# A nanobody against an HTH gntR-type domain-containing protein

The target, an HTH gntR-type domain-containing protein: MDMSGSATTMANDERLADRAYAGIVGIINGNHLEVGDRLPSEARLAETFGMSRTVIREALVRLAADGITGARRGAGSFVKRRPSERLAEHVPMDGLSATLGSYEVRFVLEAEAARLAAMRRSTEQMDDIDRAMARLRGALLASGPAHAEDMALHRAILQGTANPAFLTAFDHMHEEIDRIMRAGVDISRSRPPEAIAAMLNEHDVIVDAIRAQDADGAALAMRWHLSQGRKRLMP

The starting nanobody, numbered sequentially along its chain: EVQLVESGGGLVQPGRSLTLSCAASGFTFSSNAMGWYRQAPGKQRELVAAIFGKSSAYADSVKGRFTISRDNAKNSIYLQMNSLRPEDTALYYCAADDFSDINRAYWGQGTQVTVSS

This is the structural model for those sequences.
Amino acid sequence: MDMSGSATTMANDERLADRAYAGIVGIINGNHLEVGDRLPSEARLAETFGMSRTVIREALVRLAADGITGARRGAGSFVKRRPSERLAEHVPMDGLSATLGSYEVRFVLEAEAARLAAMRRSTEQMDDIDRAMARLRGALLASGPAHAEDMALHRAILQGTANPAFLTAFDHMHEEIDRIMRAGVDISRSRPPEAIAAMLNEHDVIVDAIRAQDADGAALAMRWHLSQGRKRLMP
Amino acid sequence: EVQLVESGGGLVQPGRSLTLSCAASGFTFSSNAMGWYRQAPGKQRELVAAIFGKSSAYADSVKGRFTISRDNAKNSIYLQMNSLRPEDTALYYCAADDFSDINRAYWGQGTQVTVSS
């Protein structure tokens, strides 16, 4: 078998696994499954979506990695977290797995970027970070979109690493991150005002740690922020 | 097993001080963001203060009055609450995020603080 045939077969399976991922999330939300409720069996899911059990199993592995589902040995899969229904307004079905999966990469990449920025940023880069934070604060306290300002703050922090590979890696996930930021603002504005205040406080702590040149504190603050953001999308 | 145990709550008069303690066990203390949250009757749980390495954050309503601190040798965090007001009356919770598992956070049982004449 030539390499082109093998690559084509793997690409088709990947697209099917993305659809199965989204379809299973659709079952969770559409059937109003709660945390702890059992999912249909692999065989039932394969039948429902018209896909092989291998494709369904791959999708379930991804869902478990994202913390949406868990498995009980001999008892199948169950719901651990329910993705917000508002998330569907910002993420196409075929992009859901990539969007939610980006958190695992962001958790490692951006926490280290915050650590390095605290150690390496210039005074001018700190001024850029402060300016981006001020713009984000203004956007979040207004009624309009704020995702561009959120993105700009994260990019300013990555510039502070003095290693352009960080920004290059971040930018490969640009569409996924943009969707997350749009959804996070929308969800937070659907809640009491304390939700927006919490988002601001999360970003303030990161910026304050970088200004204080507290490398470990900056990394921890960024991890906390990303964890809270993920929790907003999948309560 | 991870446990967070709060202590130090009580009834105090306005303007007085209290110190809350949270003893942590069952995890690597330096790998976690830790903090204090509170919940007043009929209100949502809100962040009071958090500590991240050498950095800390405070809710606007307590800034300048409350101080969070950490003692790694005792595996504990503290909340010094000065100039207490009736509005500070709440159940206060210690919390930690486990960054070795992004899906996990830990909460204590809470300690009641009541500020009244």
């Amino acid at each position: 078998m030539d390499m082109s045939g093998s690559a084509t077969t793997m690409a088709n399976d990947e697209r099917l696994a993305d659809r199965a991922y989204a379809g299973i999330v659709g079952i969770i939300n559409g059937n109003h499954l709660e945390v702890g409720d059992r999912l249909p069996s692999e065989a039932r899911l394969a039948e429902t979506f018209g896909m092989s059990r291998t494709v369904i199993r791959e999708a379930l592995v991804r869902l478990a990695a994202d913390g949406i589902t868990g498995a009980r040995r001999g008892a199948g899969s169950f719901v651990k977290r329910r993705p917000s229904e508002r998330l569907a307004e910002h993420v196409p079905m075929d992009g859901l797995s990539a969007t939610l999966g980006s958190y695992e990469v962001r958790f490692v990449l951006e926490a280290e970027a915050a650590r390095l920025a605290a150690m390496r940023r210039s005074t001018e880069q700190m001024d850029d970070i402060d300016r981006a934070m001020a713009r984000l604060r203004g956007a979040l306290l207004a009624s309009g979109p704020a995702h561009a300002e959120d993105m700009a703050l994260h990019r300013a922090i990555l510039q502070g690493t003095a290693n352009p590979a960080f920004l290059t890696a971040f930018d490969h996930m640009h569409e996924e991150i943009d969707r997350i930021m749009r959804a996070g603002v929308d969800i937070s504005r659907s809640r009491p005002p304390e939700a927006i205040a919490a988002m601001l406080n999360e970003h303030d702590v990161i910026v304050d740690a970088i200004r204080a040149q507290d490398a470990d504190g900056a990394a921890l603050a960024m991890r906390w922020h990303l964890s809270q953001g993920r929790k907003r999308l999948m309560p | 097993e991870v446990q967070l145990v709060e202590s130090g709550g009580g009834l105090v008069q306005p303007g007085r001080s209290l110190t809350l303690s949270c003893a942590a066990s069952g995890f690597t203390f330096s790998s976690n963001a830790m903090g204090w949250y509170r919940q007043a009757p009929g209100k949502q749980r809100e962040l009071v203060a958090a500590i991240f390495g050498k950095s800390s954050a405070y809710a606007d309503s307590v800034k300048g009055r409350f101080t969070i601190s950490r003692d790694n040798a005792k595996n504990s965090i503290y909340l010094q609450m000065n100039s207490l007001r009736p509005e500070d009356t709440a159940l206060y919770y210690c919390a930690a995020d486990d960054f070795s598992d992004i899906n996990r956070a830990y909460w204590g049982q809470g300690t009641q603080v009541t500020v009244s004449s």

All structures here were predicted, and every binding outcome was computed from their interfaces rather than measured.

## The CDR3 and CDR1 contacts

Round 1 changed the binder's isoleucine 102 to glutamate, replacing a CDR3 side chain that lay against target Phe107, Ser227 and Arg230. The change was predicted to strengthen binding and entered the working design. Glu102 formed a salt bridge with target Arg230 and rested on Lys231, while binder Phe99 left target Leu220. An acid probably suited this basic patch better than a hydrocarbon.

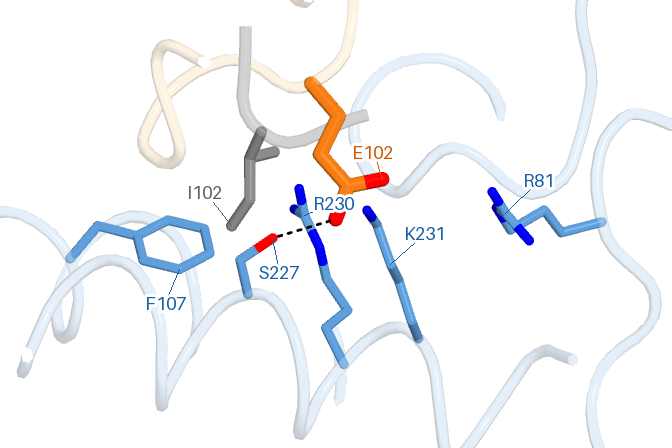
Isoleucine 102 (gray) to glutamate (orange), with target residues including Phe107, Arg230 and Lys231 in blue. In every panel, a dashed line is a polar contact in that particular model; a bond that most other predictions lack is treated as absent in the text.

In round 2, CDR1 asparagine 32, which grazed target Leu220, became glycine. Predicted binding was essentially unchanged, so asparagine stayed. Glycine kept the faint contact but the nanobody shifted, gaining contacts with target Ala209, Asp214 and Gly217 and losing a hydrogen bond to Asn201. These effects may have cancelled.

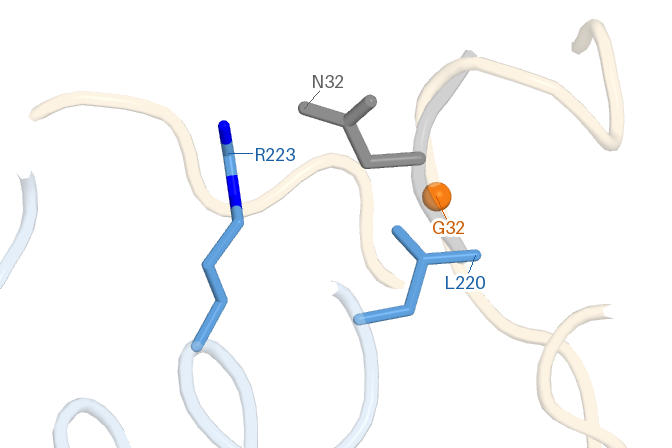
Asparagine 32 to glycine, beside target Leu220 and Arg223.

Round 3 combined alanine 33 to lysine in CDR1 with phenylalanine 99 to methionine in CDR3. The alanine had brushed target Leu220, and the phenylalanine had leaned on Arg223, Trp224 and Ser227. The pair greatly underperformed the working design in silico. No reliable binding arrangement emerged, and the round could not apportion blame.

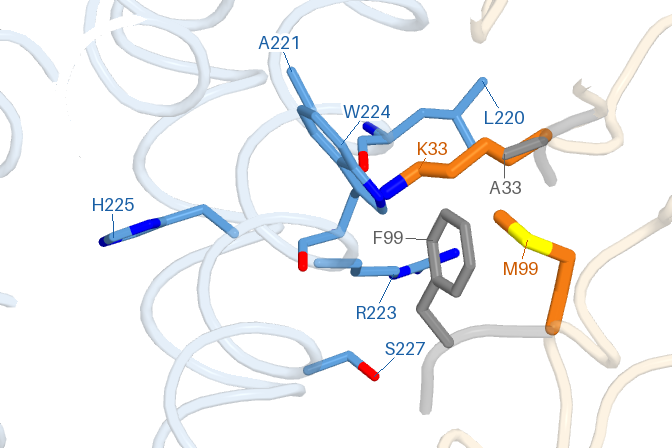
Alanine 33 to lysine and phenylalanine 99 to methionine, overlaid on the earlier pose near target Leu220, Arg223 and Trp224.

## The nonpolar patch around target Trp224

Round 4 changed phenylalanine 52 to histidine in CDR2, where the ring had nestled among target Val205, Leu220, Ala221 and Trp224. This was predicted to weaken binding sharply. The nanobody could no longer be placed with confidence, perhaps because a smaller, polar ring matched this hydrophobic helical surface poorly.

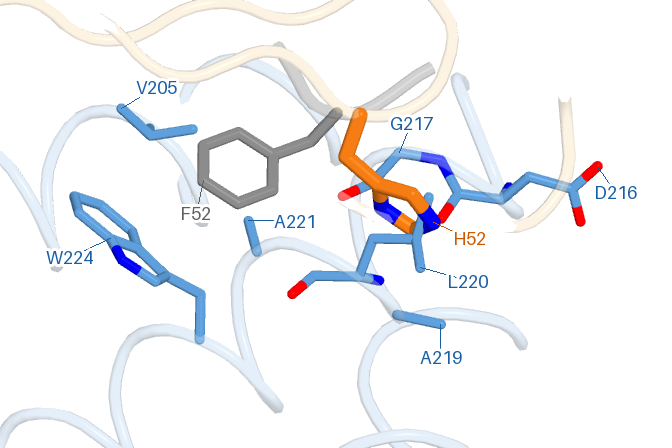
Phenylalanine 52 to histidine, overlaid on the earlier pose among target Val205, Leu220, Ala221 and Trp224.

Round 5 paired phenylalanine 52 to isoleucine with phenylalanine 99 to tryptophan, replacing two rings that both touched target Trp224. The variant underperformed by a wide margin in silico, and its placement was uncertain. Isoleucine may have covered too little surface, or tryptophan may have needed too much room.

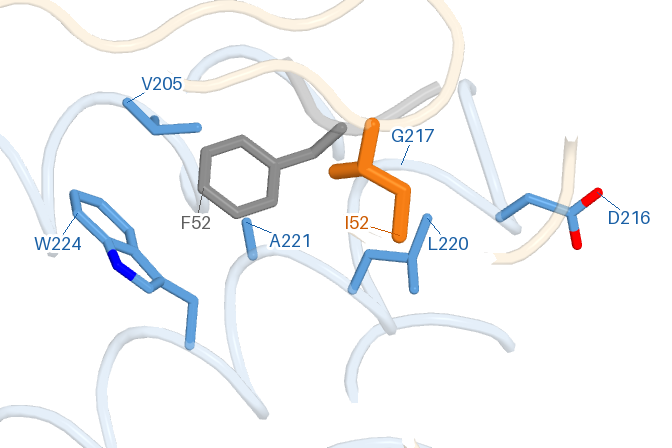
Phenylalanine 52 to isoleucine, overlaid on the earlier pose near target Val205, Leu220 and Trp224.

## The rim of the interface

In round 6, CDR3 asparagine 103, in marginal contact with target Lys80, became leucine. The variant performed comparably in silico and was not kept. Leucine found no lasting partner, suggesting that this side chain contributed little.

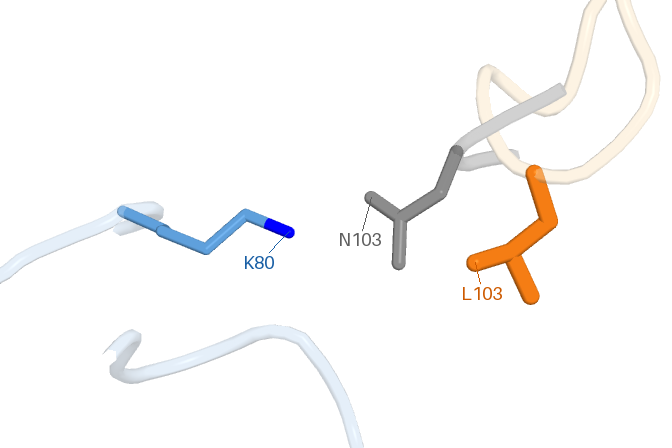
Asparagine 103 to leucine, beside target Lys80.

Round 7 changed asparagine 32 to aspartate, at the binder's light contact with target Leu220. Binding was predicted to weaken greatly, and no dependable complex resulted. Since glycine had been tolerated, the added negative charge was a likelier cause than loss of the amide.

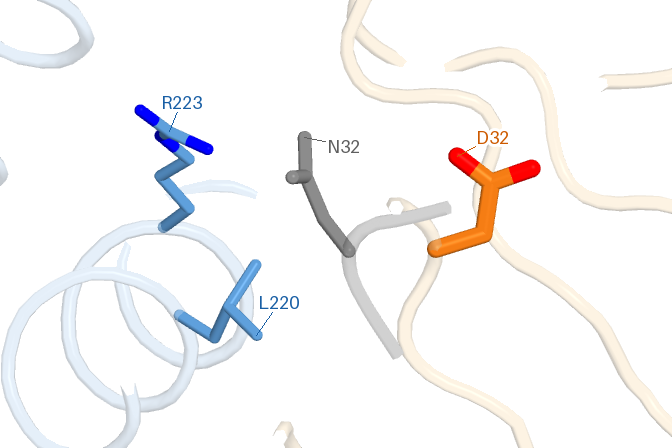
Asparagine 32 to aspartate, near target Leu220 and Arg223.

Round 8 took CDR2 serine 55 to phenylalanine. The serine had just reached target Val205, Ala209 and Asp214. In silico, the variant underperformed severely. It had no well-defined placement, possibly because the ring was too bulky for this spot.

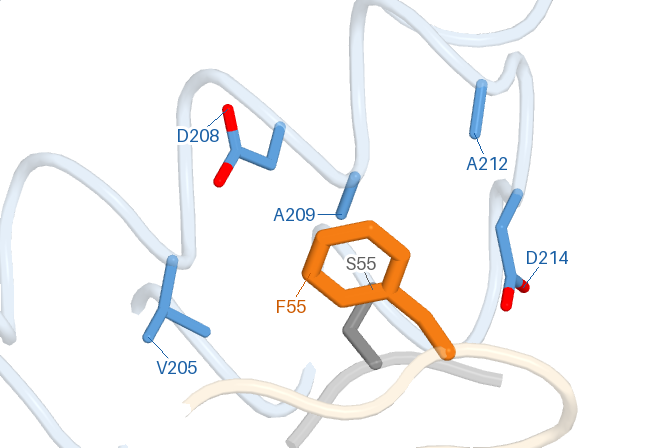
Serine 55 to phenylalanine, near target Val205, Ala209 and Asp214.

## The loops along the target helices

Round 9 changed alanine 57 to isoleucine, at a CDR2 position resting on target Trp224. The variant outperformed the working design in silico and replaced it. Ile57 kept that contact and reached target Asn201, while binder Asp97 gained a hydrogen bond to target Trp224. The larger nonpolar side chain probably filled space that alanine had left open.

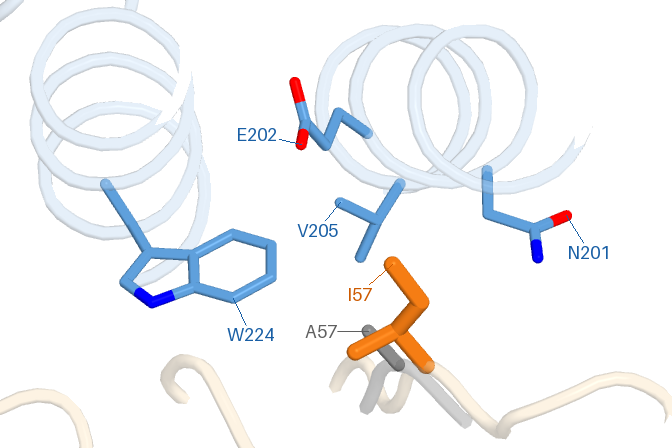
Alanine 57 to isoleucine, with target Asn201, Val205 and Trp224.

Round 10 joined phenylalanine 52 to methionine with phenylalanine 99 to tryptophan. The first ring had covered target Val205, Gly217, Leu220, Ala221 and Trp224, and the second had met Leu220 and Arg223. Together the changes were predicted to weaken binding markedly. The nanobody shifted, with Met52 on target Asp216 and Leu220 and Trp99 on target Phe107 and Arg223, and binder Lys54 no longer lay against target Asp214. Poorer coverage of the hydrophobic patch was a plausible cause, though neither change was isolated.

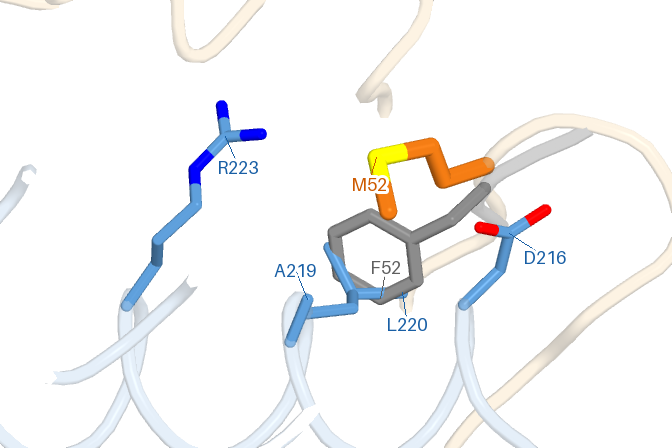
Phenylalanine 52 to methionine near target Asp216 and Leu220, with the old binder overlaid on the new pose.

In round 11, CDR2 glycine 53, which skimmed target Asp214, Gly217 and Leu220, became proline. The variant underperformed heavily in silico and gave no trustworthy complex. Proline restricts the backbone and may have distorted the loop beside binder Phe52.

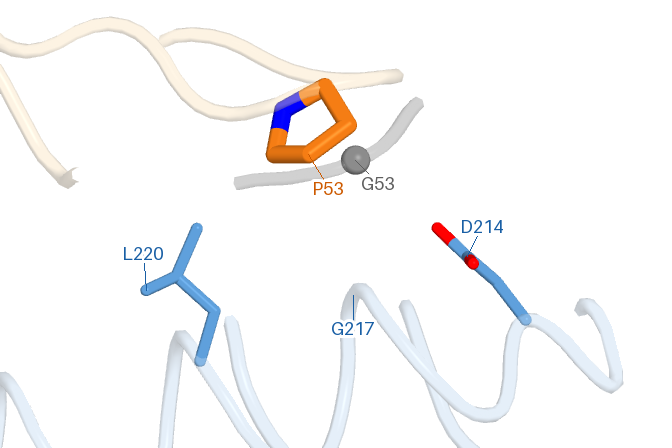
Glycine 53 to proline, near target Asp214, Gly217 and Leu220.

Round 12 shortened glutamate 102 to aspartate. In the working design, the glutamate by then only grazed target Arg230. Predicted binding held about level, and glutamate was retained. Asp102 lay against target Phe107, so a negative charge near the basic patch may have mattered more than a particular salt bridge.

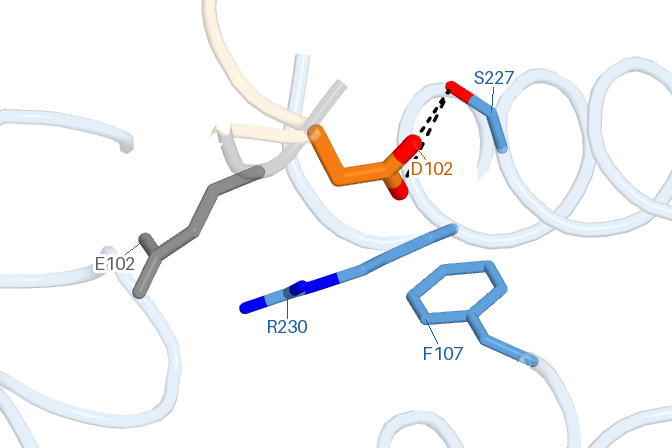
Glutamate 102 to aspartate near target Phe107 and Arg230, with the old binder overlaid on the new pose.

Round 13 changed serine 55 to isoleucine and serine 56 to aspartate in CDR2. Both serines had lightly touched target Val205, and the first also Asp208, Ala209 and Asp214. The pair was predicted to weaken binding drastically, leaving no reliable arrangement. Either nonpolar bulk or a new negative charge near the target's aspartates could have been responsible.

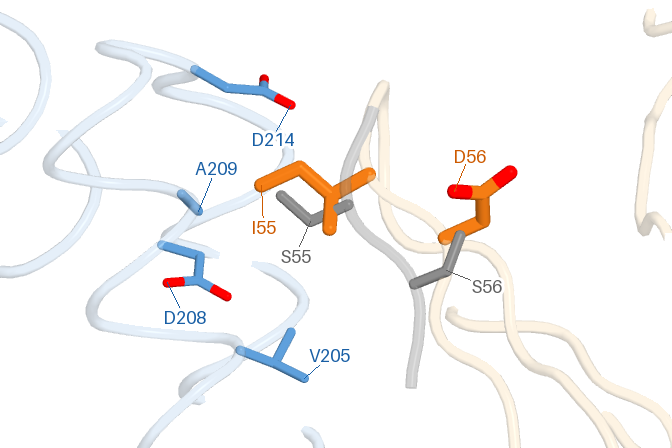
Serine 55 to isoleucine and serine 56 to aspartate, near target Val205, Asp208 and Asp214.

Round 14 changed alanine 33 to tyrosine, where CDR1 had brushed target Leu220. The variant underperformed in silico. Tyr33 reached target Trp224, but binder Asp97 lost its hydrogen bond to that residue. The large ring may have disturbed its neighbours more than the added contact repaid.

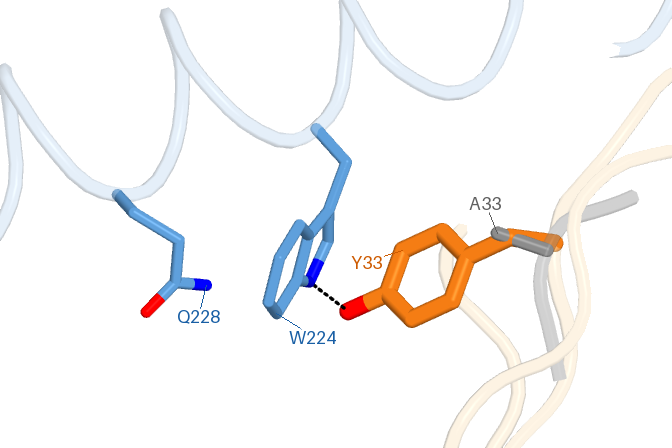
Alanine 33 to tyrosine, with target Trp224 and Gln228.

## Around target Asp214 and Arg223

Round 15 combined serine 55 to threonine with asparagine 103 to glycine. The serine had made glancing contact with target Val205, Asp208, Ala209 and Asp214, and the asparagine with Ser227 and Arg230. The pair was predicted to strengthen binding, and both changes joined the working design. Thr55 pressed against target Ala209 and made backbone and side-chain hydrogen bonds with Asp214, while Gly103 had no stable partner. Binder Ile57 and Tyr58 lost their contacts with target Asn201, and binder Asp97 its bond to target Trp224. Threonine plausibly helped by adding a methyl group while keeping a hydroxyl, but its effect could not be separated from glycine's.

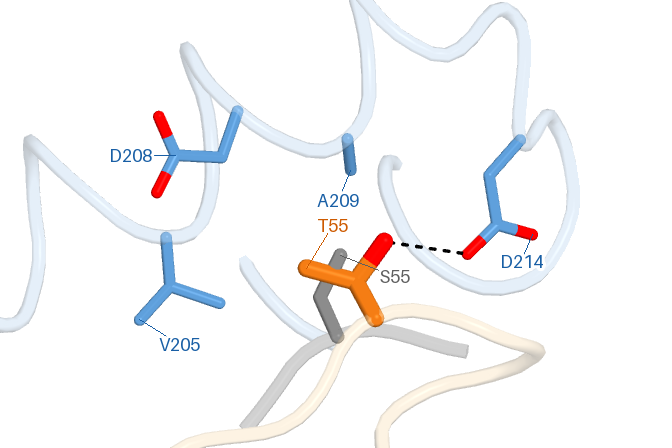
Serine 55 to threonine, with target Ala209 and Asp214.

Round 16 changed aspartate 98 to glutamine and phenylalanine 99 to tyrosine in CDR3. The aspartate had made a backbone hydrogen bond with target Arg223, and the ring had rested on Arg223 and Trp224. In silico, the pair underperformed. Gln98 made no persistent contact, and Tyr99 kept only target Arg223. Losing either the hydrogen bond or the aromatic contact could have explained the decline.

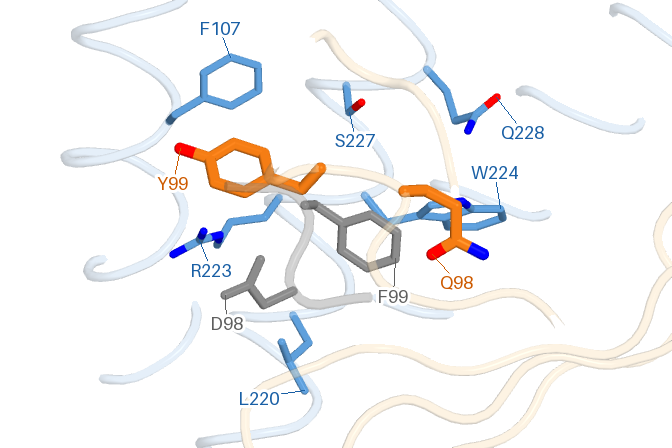
Aspartate 98 to glutamine and phenylalanine 99 to tyrosine, near target Arg223 and Trp224.

Round 17 changed phenylalanine 99 to methionine alone, replacing the ring that lay on target Arg223 and Trp224. This was predicted to weaken binding. Met99 kept both contacts and added a backbone hydrogen bond with target Arg223, so the contacts did not explain the result. The penalty was milder than in round 3, hinting that Lys33 had done harm there, although the working designs differed.

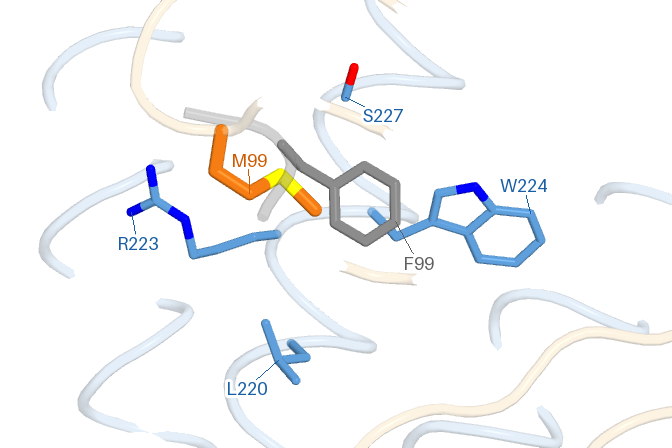
Phenylalanine 99 to methionine, with target Leu220, Arg223 and Trp224.

## The interface as a whole

The best design came from round 15, carried Thr55, Ile57, Glu102 and Gly103, and far outperformed the start in silico, with a confidently predicted interface.

Its sequence: EVQLVESGGGLVQPGRSLTLSCAASGFTFSSNAMGWYRQAPGKQRELVAAIFGKTSIYADSVKGRFTISRDNAKNSIYLQMNSLRPEDTALYYCAADDFSDEGRAYWGQGTQVTVSS

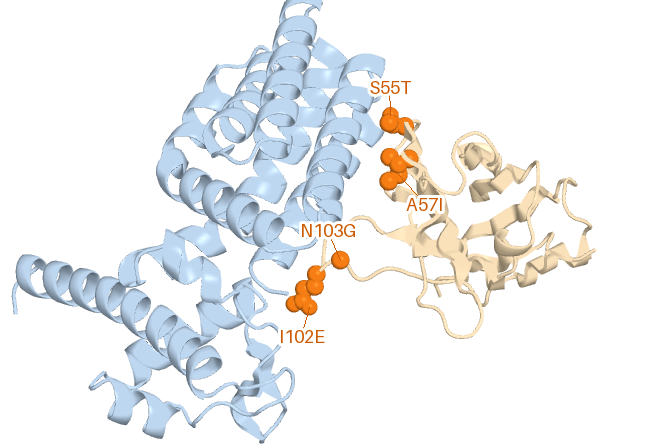
The whole final complex, with the target pale blue, the binder pale orange and side chains differing from the start as orange spheres.

The predictions favored a binder whose CDR2 covered the target's nonpolar helical surface, with Phe52 spanning target Val205, Gly217, Leu220, Ala221 and Trp224, and the branched Ile57 meeting target Val205 and Trp224. Beside this patch, binder Lys54 and a small hydroxyl-bearing residue at 55 hydrogen-bonded to target Asp214. In CDR3, they favored phenylalanine at 99 against target Arg223 and Trp224, binder Asp98 with its backbone bond to target Arg223, and either acid at 102. Position 103 seemed permissive.

On the binder, the predictions argued against histidine at 52, proline at 53, a large ring at 33 or 55, aspartate at 32 and methionine at 99. Every variant that gave up Phe52 or Phe99, alone or alongside another change, underperformed in silico.